# Editing an antibody Fv against glutamyl-tRNA amidotransferase

Target, glutamyl-tRNA amidotransferase from Bacteria candidate phyla (possibly one domain): MSLTQDIRKNMFEASKVGDTKCADILKMVLADIKNEEIVLGESLTDEQVLKVLRKQKKRVEDSIEGFTKMNREDLISKEKEQLKVLETYLPALMSEEDITKVIKKVIDESGASSMRDMGLVMGKSMKELGDMADGNTVRNIVQGLLS

Starting Fv, with heavy (HC) and light (LC) chains each numbered sequentially: VH: EVQLVESGGGLVQPGGSLRLSCAASGFTLSKNIMNWVRQAPGKGLEWVGEIINTLKGVTTHYAESVKGRFTISRDDSKNSLYLQMNSLKTEDTAVYYCARLQPQFDEDGGLYWDMDPWGQGTTVTVSS VL: DIVMTQTPLSLSVTPGQPASISCKSSQSLVDYKGAIDLNWVLQKPGQSPQRLIYEASKRYSGVPDRFSGSGSGTDFTLKISRVEAEDVGVYYCMQLKKLPTFGQGTKLEIK

Modelled complex:
């Protein structure tokens, strides 16, 4: 069963039980998927659907940040519920501590010693970590260890 | 703003010594790869050397033409880079630049190397 | 050391006409992850070098789109589609895969 099919199933179930916050965010995700499929001329892979989900997560996180700056906490709870829904489809992220352990192992095994090795270390680390680590987090850790 | 300013150039006799300075502002010099690059009159750019942090400590590397005669150092408390030039030869006559080299990331997250800024240069003339 | 060889060493171009500069490296400039560690810099008369192109083909911010870079492996080209008076100077390719080395430079003049 594709990720698109799972999202569609869960959107239908959320609508059925009146969970409008869940249904609404999943409808937006499905609309974005459809728009991308029209541009591509074919169905999205699960990997491409994950990119759509990450975009939606970013939009929701930016909204939370904006509402926090405006002291609009009344609006934040709605956005946090939508964020939780999106996160159920995304891989669990490793802690920075565990990411750092992986990166240190890569540094040791590759013989990397300086910022000049940053590309090598990032490439090998992202290969090992996959979707369990945010690329910006990996970058920051690698740069900190090799600087 | 990010800036590098070289100083200490001048006229010196063959076999003499001279120390160049490079003051950095707007960034922490010790967190970057710092380079000396020179340009002889009417000639192209020639890399002279670098100072770089490694896991084993601070390390320097030099072009073969200056190895054993030039020493790069830095003073982190003054955010300054130095080039000690000994046993100078007439072929060391050049404008000397300092330059920062750092990793950068494009919109797609791709790593690239960025040599920027460069200082204005300081002129060293080695002549009898 | 990676040796960088530029051709031509001098170029005289009528304004509005294209220019093309070749750079060859003695070793591949592709790093472990597939990125190309080749940059182009310009030194205008009386000025310090300034950055133009990174990763063989990508323009730094503020660099006009008439500048384009191409190539991979060991052979690289910088093109200026329509040379303007402000483009006068010396162009260097520079490799950053290892300790930096420069091409000899290509002097661009307007005729």
């Amino acid at each position: 069963m594709s990720l698109t099919q799972d999202i569609r199933k869960n959107m239908f179930e959320a609508s059925k039980v009146g969970d409008t916050k869940c249904a609404d965010i999943l409808k937006m995700v499905l609309a974005d998927i459809k728009n991308e499929e029209i541009v591509l001329g074919e169905s999205l892979t699960d990997e491409q659907v994950l990119k759509v989900l990450r975009k939606q997560k970013k939009r929701v996180e930016d909204s939370i940040e904006g509402f926090t700056k405006m002291n609009r906490e009344d609006l934040i709870s709605k956005e946090k519920e939508q964020l939780k829904v999106l996160e159920t489809y995304l891989p669990a992220l490793m802690s920075e501590e565990d990411i750092t352990k992986v990166i240190k192992k890569v540094i040791d095994e590759s013989g990397a010693s300086s910022m000049r090795d940053m590309g090598l270390v990032m490439g090998k680390s992202m290969k090992e970590l996959g979707d369990m680590a945010d690329g910006n987090t990996v970058r920051n850790i690698v740069q900190g260890l090799l600087s | 703003e990010v800036q590098l300013v070289e100083s200490g150039g001048g006229l010196v006799q063959p076999g003499g010594s001279l120390r160049l300075s490079c003051a950095a502002s707007g960034f922490t010099l010790s967190k970057n790869i710092m380079n000396w690059v020179r340009q002889a009159p009417g000639k192209g750019l020639e890399w002279v050397g670098e100072i770089i942090n490694t896991l084993k400590g601070v390390t320097t590397h030099y072009a073969e033409s200056v190895k054993g005669r030039f020493t790069i150092s830095r003073d982190d408390s003054k955010n300054s880079l130095y080039l000690q030039m000994n046993s100078l030869k007439t072929e060391d006559t050049a404008v000397y630049y300092c330059a920062r080299l750092q990793p950068q990331f494009d919109e797609d997250g791709g790593l690239y190397w960025d040599m920027d800024p460069w200082g204005q240069g300081t002129t060293v003339t080695v002549s009898s | 050391d990676i040796v960088m060889t530029q051709t031509p060493l001098s170029l005289s171009v009528t304004p509005g006409q294209p220019a093309s500069i070749s750079c060859k490296s003695s070793q591949s400039l592709v790093d472990y992850k597939g990125a190309i560690d080749l940059n182009w810099v310009l030194q205008k008369p009386g000025q310090s070098p300034q950055r133009l192109i990174y990763e063989a083909s990508k323009r730094y911010s503020g660099v006009p789109d008439r500048f384009s870079g191409s190539g991979s492996g060991t052979d690289f080209t910088l093109k200026i589609s329509r040379v303007e008076a402000e483009d006068v100077g010396v162009y260097y390719c520079m490799q950053l895969k290892k300790l930096p080395t420069f091409g000899q430079g290509t002097k661009l003049e307007i005729k």

All structures and binding outcomes here were predicted by computer, not measured.

## Mutant 1

HC Glu50Asp was combined with LC Tyr32Lys and Lys33Gly. HC Glu50 had formed a salt bridge with target Arg116, LC Tyr32 had rested against target Leu120, and LC Lys33 had grazed target Gly119.

Computed binding went down, and the starting Fv remained the working design. No reliable pose emerged. The shorter aspartate may have reached the arginine less well, but that edit was not isolated.

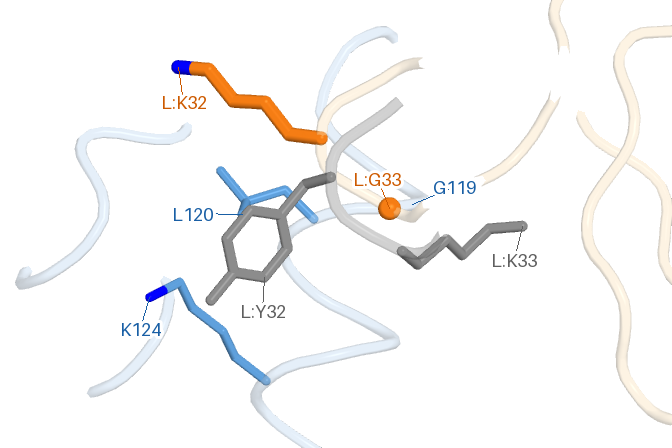
LC Tyr32Lys and Lys33Gly near target Gly119, Leu120 and Lys124, with old side chains gray, new ones orange and target residues blue. These views use one predicted model apiece and draw its polar contacts as dashes; a bond that most other predictions lack is treated as absent in the text.

## Mutant 2

LC Tyr32Thr alone replaced the CDR-L1 ring that lay against target Leu120.

Predicted affinity rose, and this became the working design. The threonine made no lasting contact with the target, so the contacts did not explain the gain.

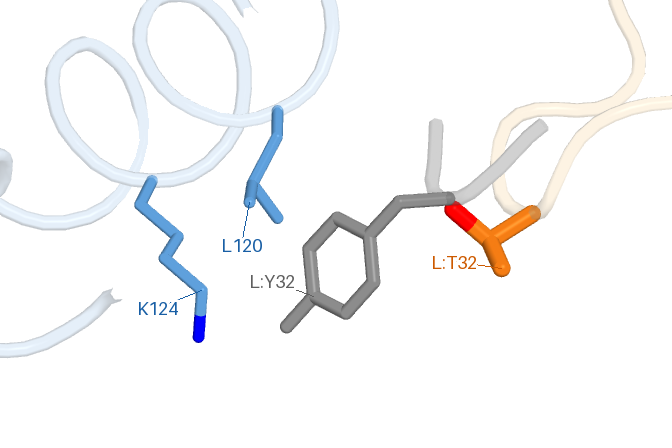
LC Tyr32Thr beside target Leu120 and Lys124.

## Mutant 3

HC Leu55Gly removed a CDR-H2 side chain. The leucine had packed against target Ser113, and their backbones had shared a hydrogen bond.

The edit was computed to be unfavorable and was dropped. The binding geometry was uncertain, but glycine may have given up packing and loosened the loop.

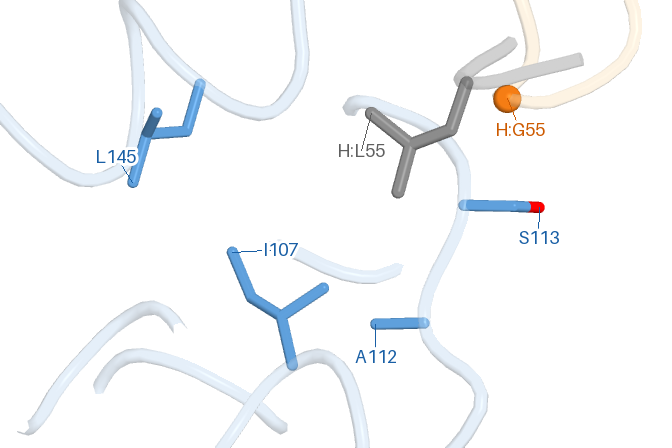
HC Leu55Gly with target Ile107, Ala112, Ser113 and Leu145.

## Mutant 4

HC Lys31Tyr changed a CDR-H1 residue that had only brushed target Met115 and Ser147.

Predicted affinity fell sharply, leaving the working design unchanged. The mutant could not be placed with confidence, and such faint earlier contacts did not account for so large a loss.

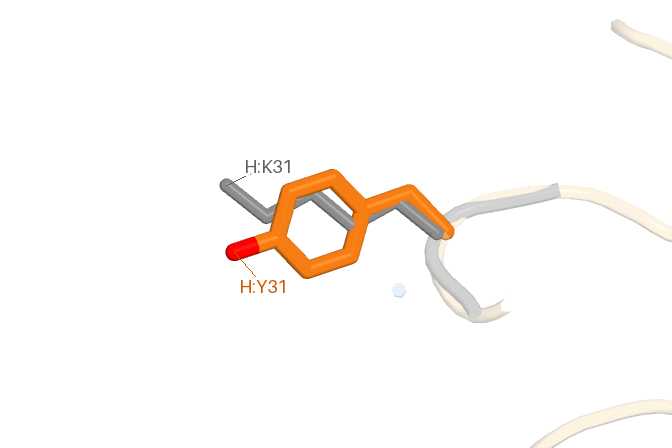
HC Lys31Tyr, with no target residue near enough to draw.

## Mutant 5

HC Trp113Phe was paired with LC Leu96Asn. The CDR-H3 tryptophan had leaned on target Met115 and Arg116, while the CDR-L3 leucine had no consistent target contact.

The pair was inferior by the score and was set aside. Without a dependable pose, the cause could have been the smaller ring, the new polar group, or both.

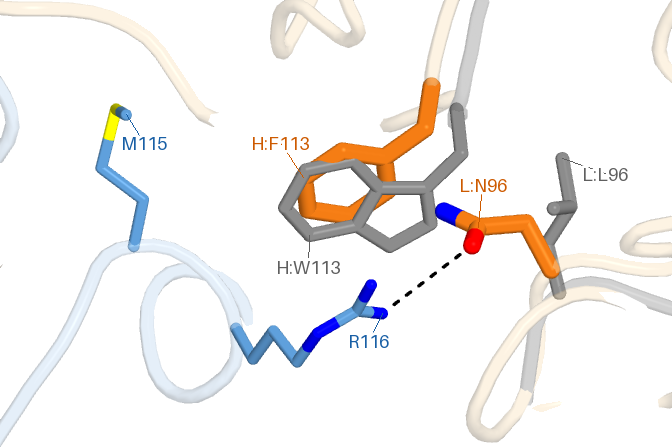
HC Trp113Phe and LC Leu96Asn with target Met115 and Arg116.

## Mutant 6

HC Thr54Arg, Leu101Lys and Gly109Glu each introduced a charge. The threonine had packed against target Ser113, while the leucine and glycine, both in CDR-H3, had skimmed target Arg116 and Arg139, respectively.

Computed binding went down steeply, and none was kept. No convincing complex was modelled. Repulsion between the new lysine and target Arg116 was one possible cause.

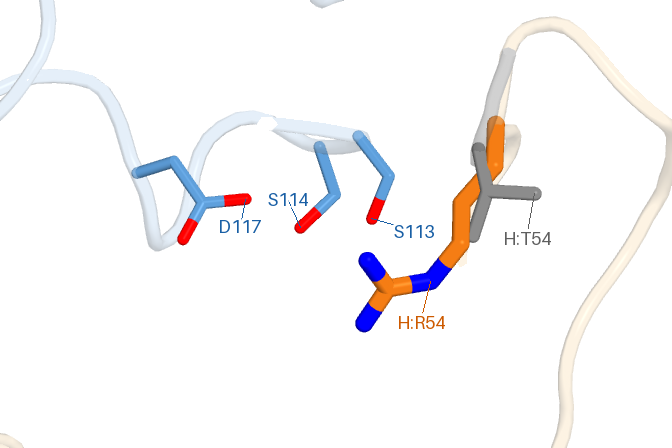
HC Thr54Arg, laid onto the earlier design's pose, near target Ser113, Ser114 and Asp117.

## Mutant 7

HC Ile33Trp, Ile52Glu and Leu55Ser came together. HC Ile33 had touched target Met115, HC Ile52 had lain against target Ser114 and Arg116, and HC Leu55 had held target Ser113.

The combination was computed to be strongly unfavorable and was discarded. Its pose was unresolved. Tryptophan may have crowded the methionine, or serine may have lost the leucine's packing, but no single edit could be blamed.

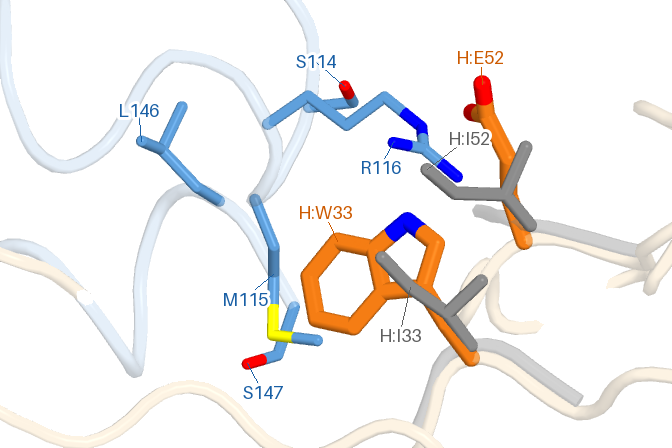
HC Ile33Trp and Ile52Glu, laid onto the earlier design's pose, near target Ser114, Met115 and Arg116.

## Mutant 8

HC Trp113Leu accompanied LC Lys98Gln. The tryptophan had covered target Met115 and Arg116, and the lysine, in the working design, only just reached that arginine.

By the score this mutant was far inferior, so the working design stood. No trustworthy pose was found. Losing a flat aromatic face against methionine and arginine plausibly contributed.

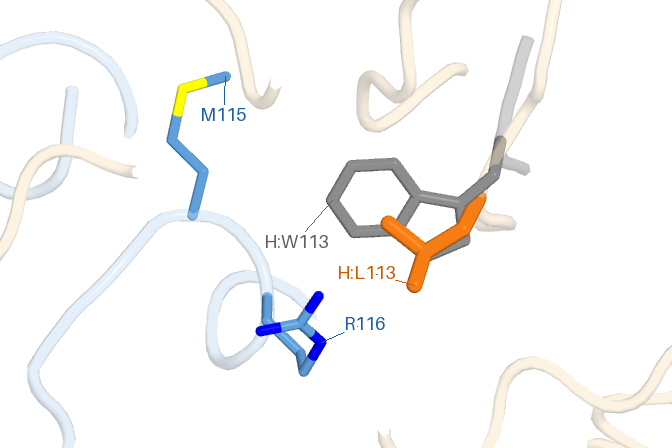
HC Trp113Leu beside target Met115 and Arg116.

## Mutant 9

HC Ile52Glu, Phe105Trp and Trp113Phe were combined. The isoleucine had contacted target Ser114 and Arg116, the CDR-H3 phenylalanine target Met118 and Arg139, and the tryptophan target Met115 and Arg116.

Predicted affinity rose greatly, and all three edits entered the working design. HC Glu52 packed against target Ser114 and Met115, hydrogen bonding to the serine and to the methionine's backbone. HC Trp105 kept the old ring's partners, reached target Met122 and hydrogen bonded to target Gln143. HC Phe113 retained its predecessor's contacts. Elsewhere, HC Thr54, Leu55 and Lys56 gained packing against target Ser114, Leu146 and Ser113, respectively, while HC Asn53 left target Ser147.

A carboxylate accepts hydrogen bonds that isoleucine cannot, and an indole adds both surface and a donor, so both probably helped. Yet Ile52Glu and Trp113Phe had each appeared in losing mutants: a group's outcome need not describe its members.

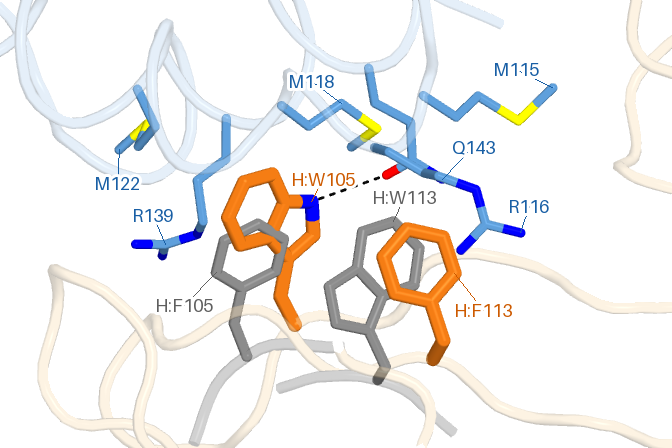
HC Phe105Trp and Trp113Phe with target Met115, Arg116, Met118, Met122, Arg139 and Gln143.

## Mutant 10

The edits were HC Ile33Leu, Pro103Leu and Trp105Tyr. The isoleucine had met target Met115 and Arg116, the proline target Met115 and Met118, and the tryptophan target Met118, Met122, Arg139 and Gln143.

Computed binding went far down, and the edits were rejected. HC Leu33 kept both partners, but HC Leu103 held only target Met118, and HC Tyr105 only target Arg139. HC Glu52 and Leu55 also lost their packing against target Met115 and Leu146, respectively. Thinner coverage of the methionines and the missing hydrogen bond to target Gln143 likely explained the fall.

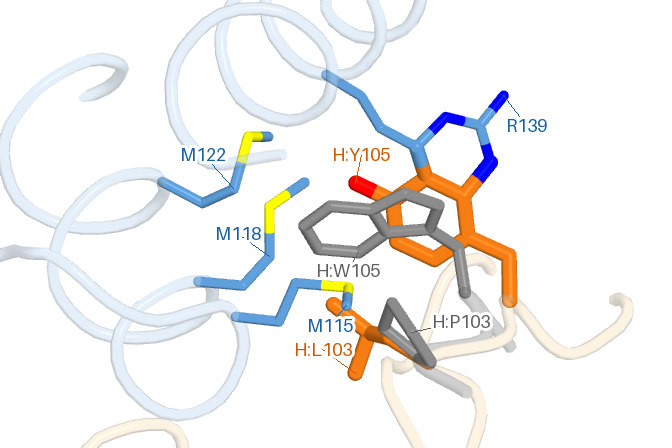
HC Trp105Tyr and Pro103Leu near target Met115, Met118, Met122 and Arg139, with the old binder laid onto the new pose.

## Mutant 11

HC Glu52Trp alone replaced the residue hydrogen bonded to target Ser114 and the backbone of target Met115.

It was computed to be highly unfavorable, and glutamate stayed. Although no clear pose resulted, a bulky ring unable to accept those bonds probably suited this polar spot poorly.

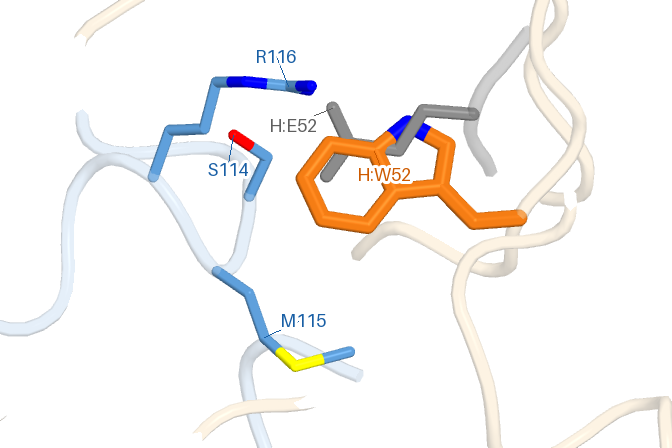
HC Glu52Trp near target Ser114, Met115 and Arg116.

## Mutant 12

HC Glu52Leu and Leu55Tyr both altered CDR-H2. The glutamate had engaged target Ser114 and Met115, and the leucine target Ser113 and Leu146.

A large fall in predicted affinity ruled the pair out. The complex was poorly defined. Loss of the glutamate's hydrogen bonds was again a likely cause, though the tyrosine may have contributed.

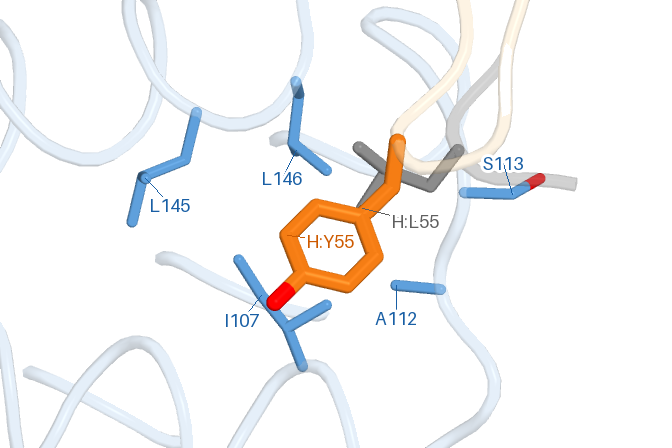
HC Leu55Tyr with target Ile107, Ser113 and Leu146.

## Mutant 13

LC Asp31Gln came with LC Thr32Tyr, which restored the starting tyrosine. Neither outgoing residue had touched the target consistently.

The mutant was superior by the score and became the working design. LC Gln31 made no stable contact, but LC Tyr32 now lay against target Gly119, Met122 and Gly123 rather than Leu120. Glycines leave room on a helix for a ring. This new seat might explain why tyrosine was welcome here when replacing it had helped earlier, although the glutamine's share was unknown.

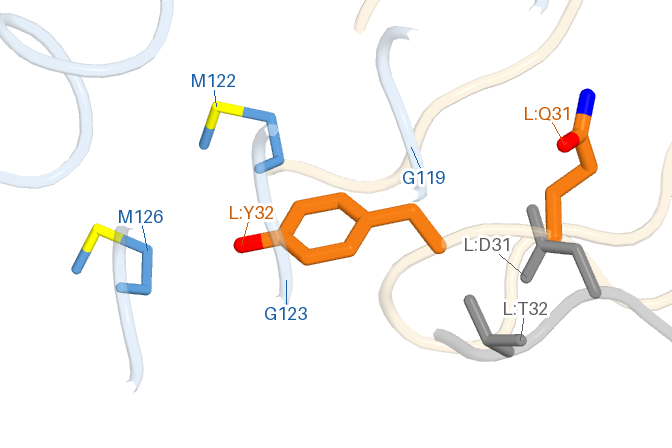
LC Thr32Tyr and Asp31Gln near target Gly119, Met122, Gly123 and Met126, with the old binder laid onto the new pose.

## Mutant 14

HC Leu55Phe and Leu101Tyr were joined by LC Tyr32Glu. HC Leu55 had contacted target Ser113 and Leu146, HC Leu101 had grazed target Arg116, and LC Tyr32 had covered target Gly119, Met122 and Gly123.

Computed binding went down markedly, and the working design was retained. HC Phe55 packed against target Ile107 and Ser113 but lost the backbone hydrogen bond and target Leu146. HC Tyr101 settled on target Arg116, LC Glu32 merely brushed target Leu120, and HC Glu52 stopped packing against target Met115. The losses apparently outweighed the new contacts.

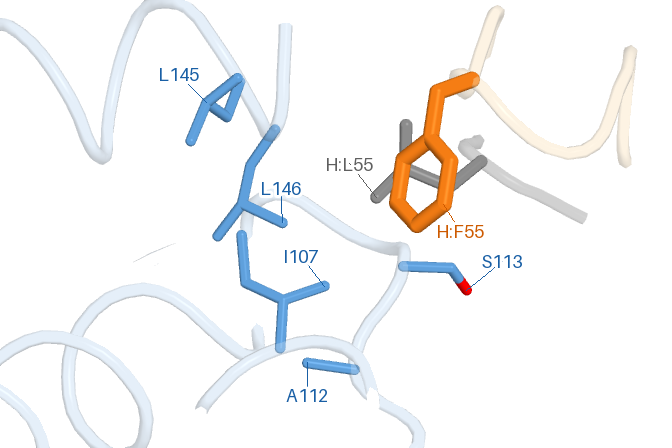
HC Leu55Phe with target Ile107, Ser113 and Leu146.

## What the predictions favor

The best design overall was mutant 13: VH: EVQLVESGGGLVQPGGSLRLSCAASGFTLSKNIMNWVRQAPGKGLEWVGEIENTLKGVTTHYAESVKGRFTISRDDSKNSLYLQMNSLKTEDTAVYYCARLQPQWDEDGGLYFDMDPWGQGTTVTVSS VL: DIVMTQTPLSLSVTPGQPASISCKSSQSLVQYKGAIDLNWVLQKPGQSPQRLIYEASKRYSGVPDRFSGSGSGTDFTLKISRVEAEDVGVYYCMQLKKLPTFGQGTKLEIK

It carried HC Ile52Glu, Phe105Trp and Trp113Phe plus LC Asp31Gln. Its predicted binding was far better than the starting Fv's, and its interface was modelled with confidence.

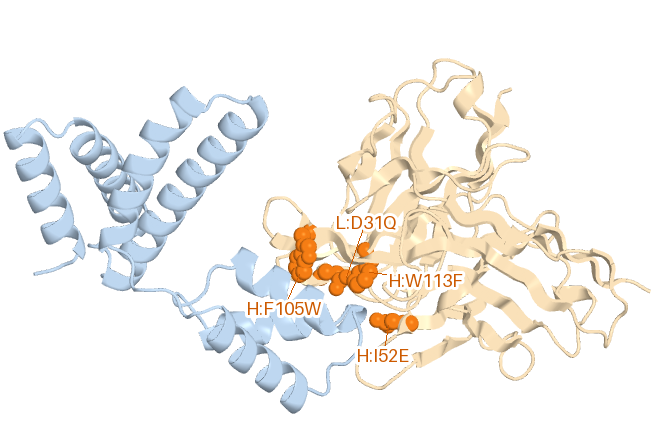
The final complex, with the target pale blue, the binder pale orange and side chains that differ from the start as orange spheres.

The predictions favor nonpolar cover for target Met115, Met118 and Met122, supplied by HC Ile33, Pro103, Trp105 and Leu111, with the tryptophan also hydrogen bonding to target Gln143. Beside that patch they favor glutamates: HC Glu52 for target Ser114 and the Met115 backbone, and HC Glu50 for target Arg116. Leucine suits HC 55, where the backbone pairs with target Ser113. An aromatic ring appears suitable at HC 113, and also at LC 32 when it can lie over target Gly119 and Gly123.

Single edits argue against glycine at HC 55, tryptophan at HC 52 and tyrosine at HC 31. Less certainly, grouped edits argue against other replacements for HC Leu55, uncovering the methionines, and placing a charge at LC 32 or HC 54, 101 or 109.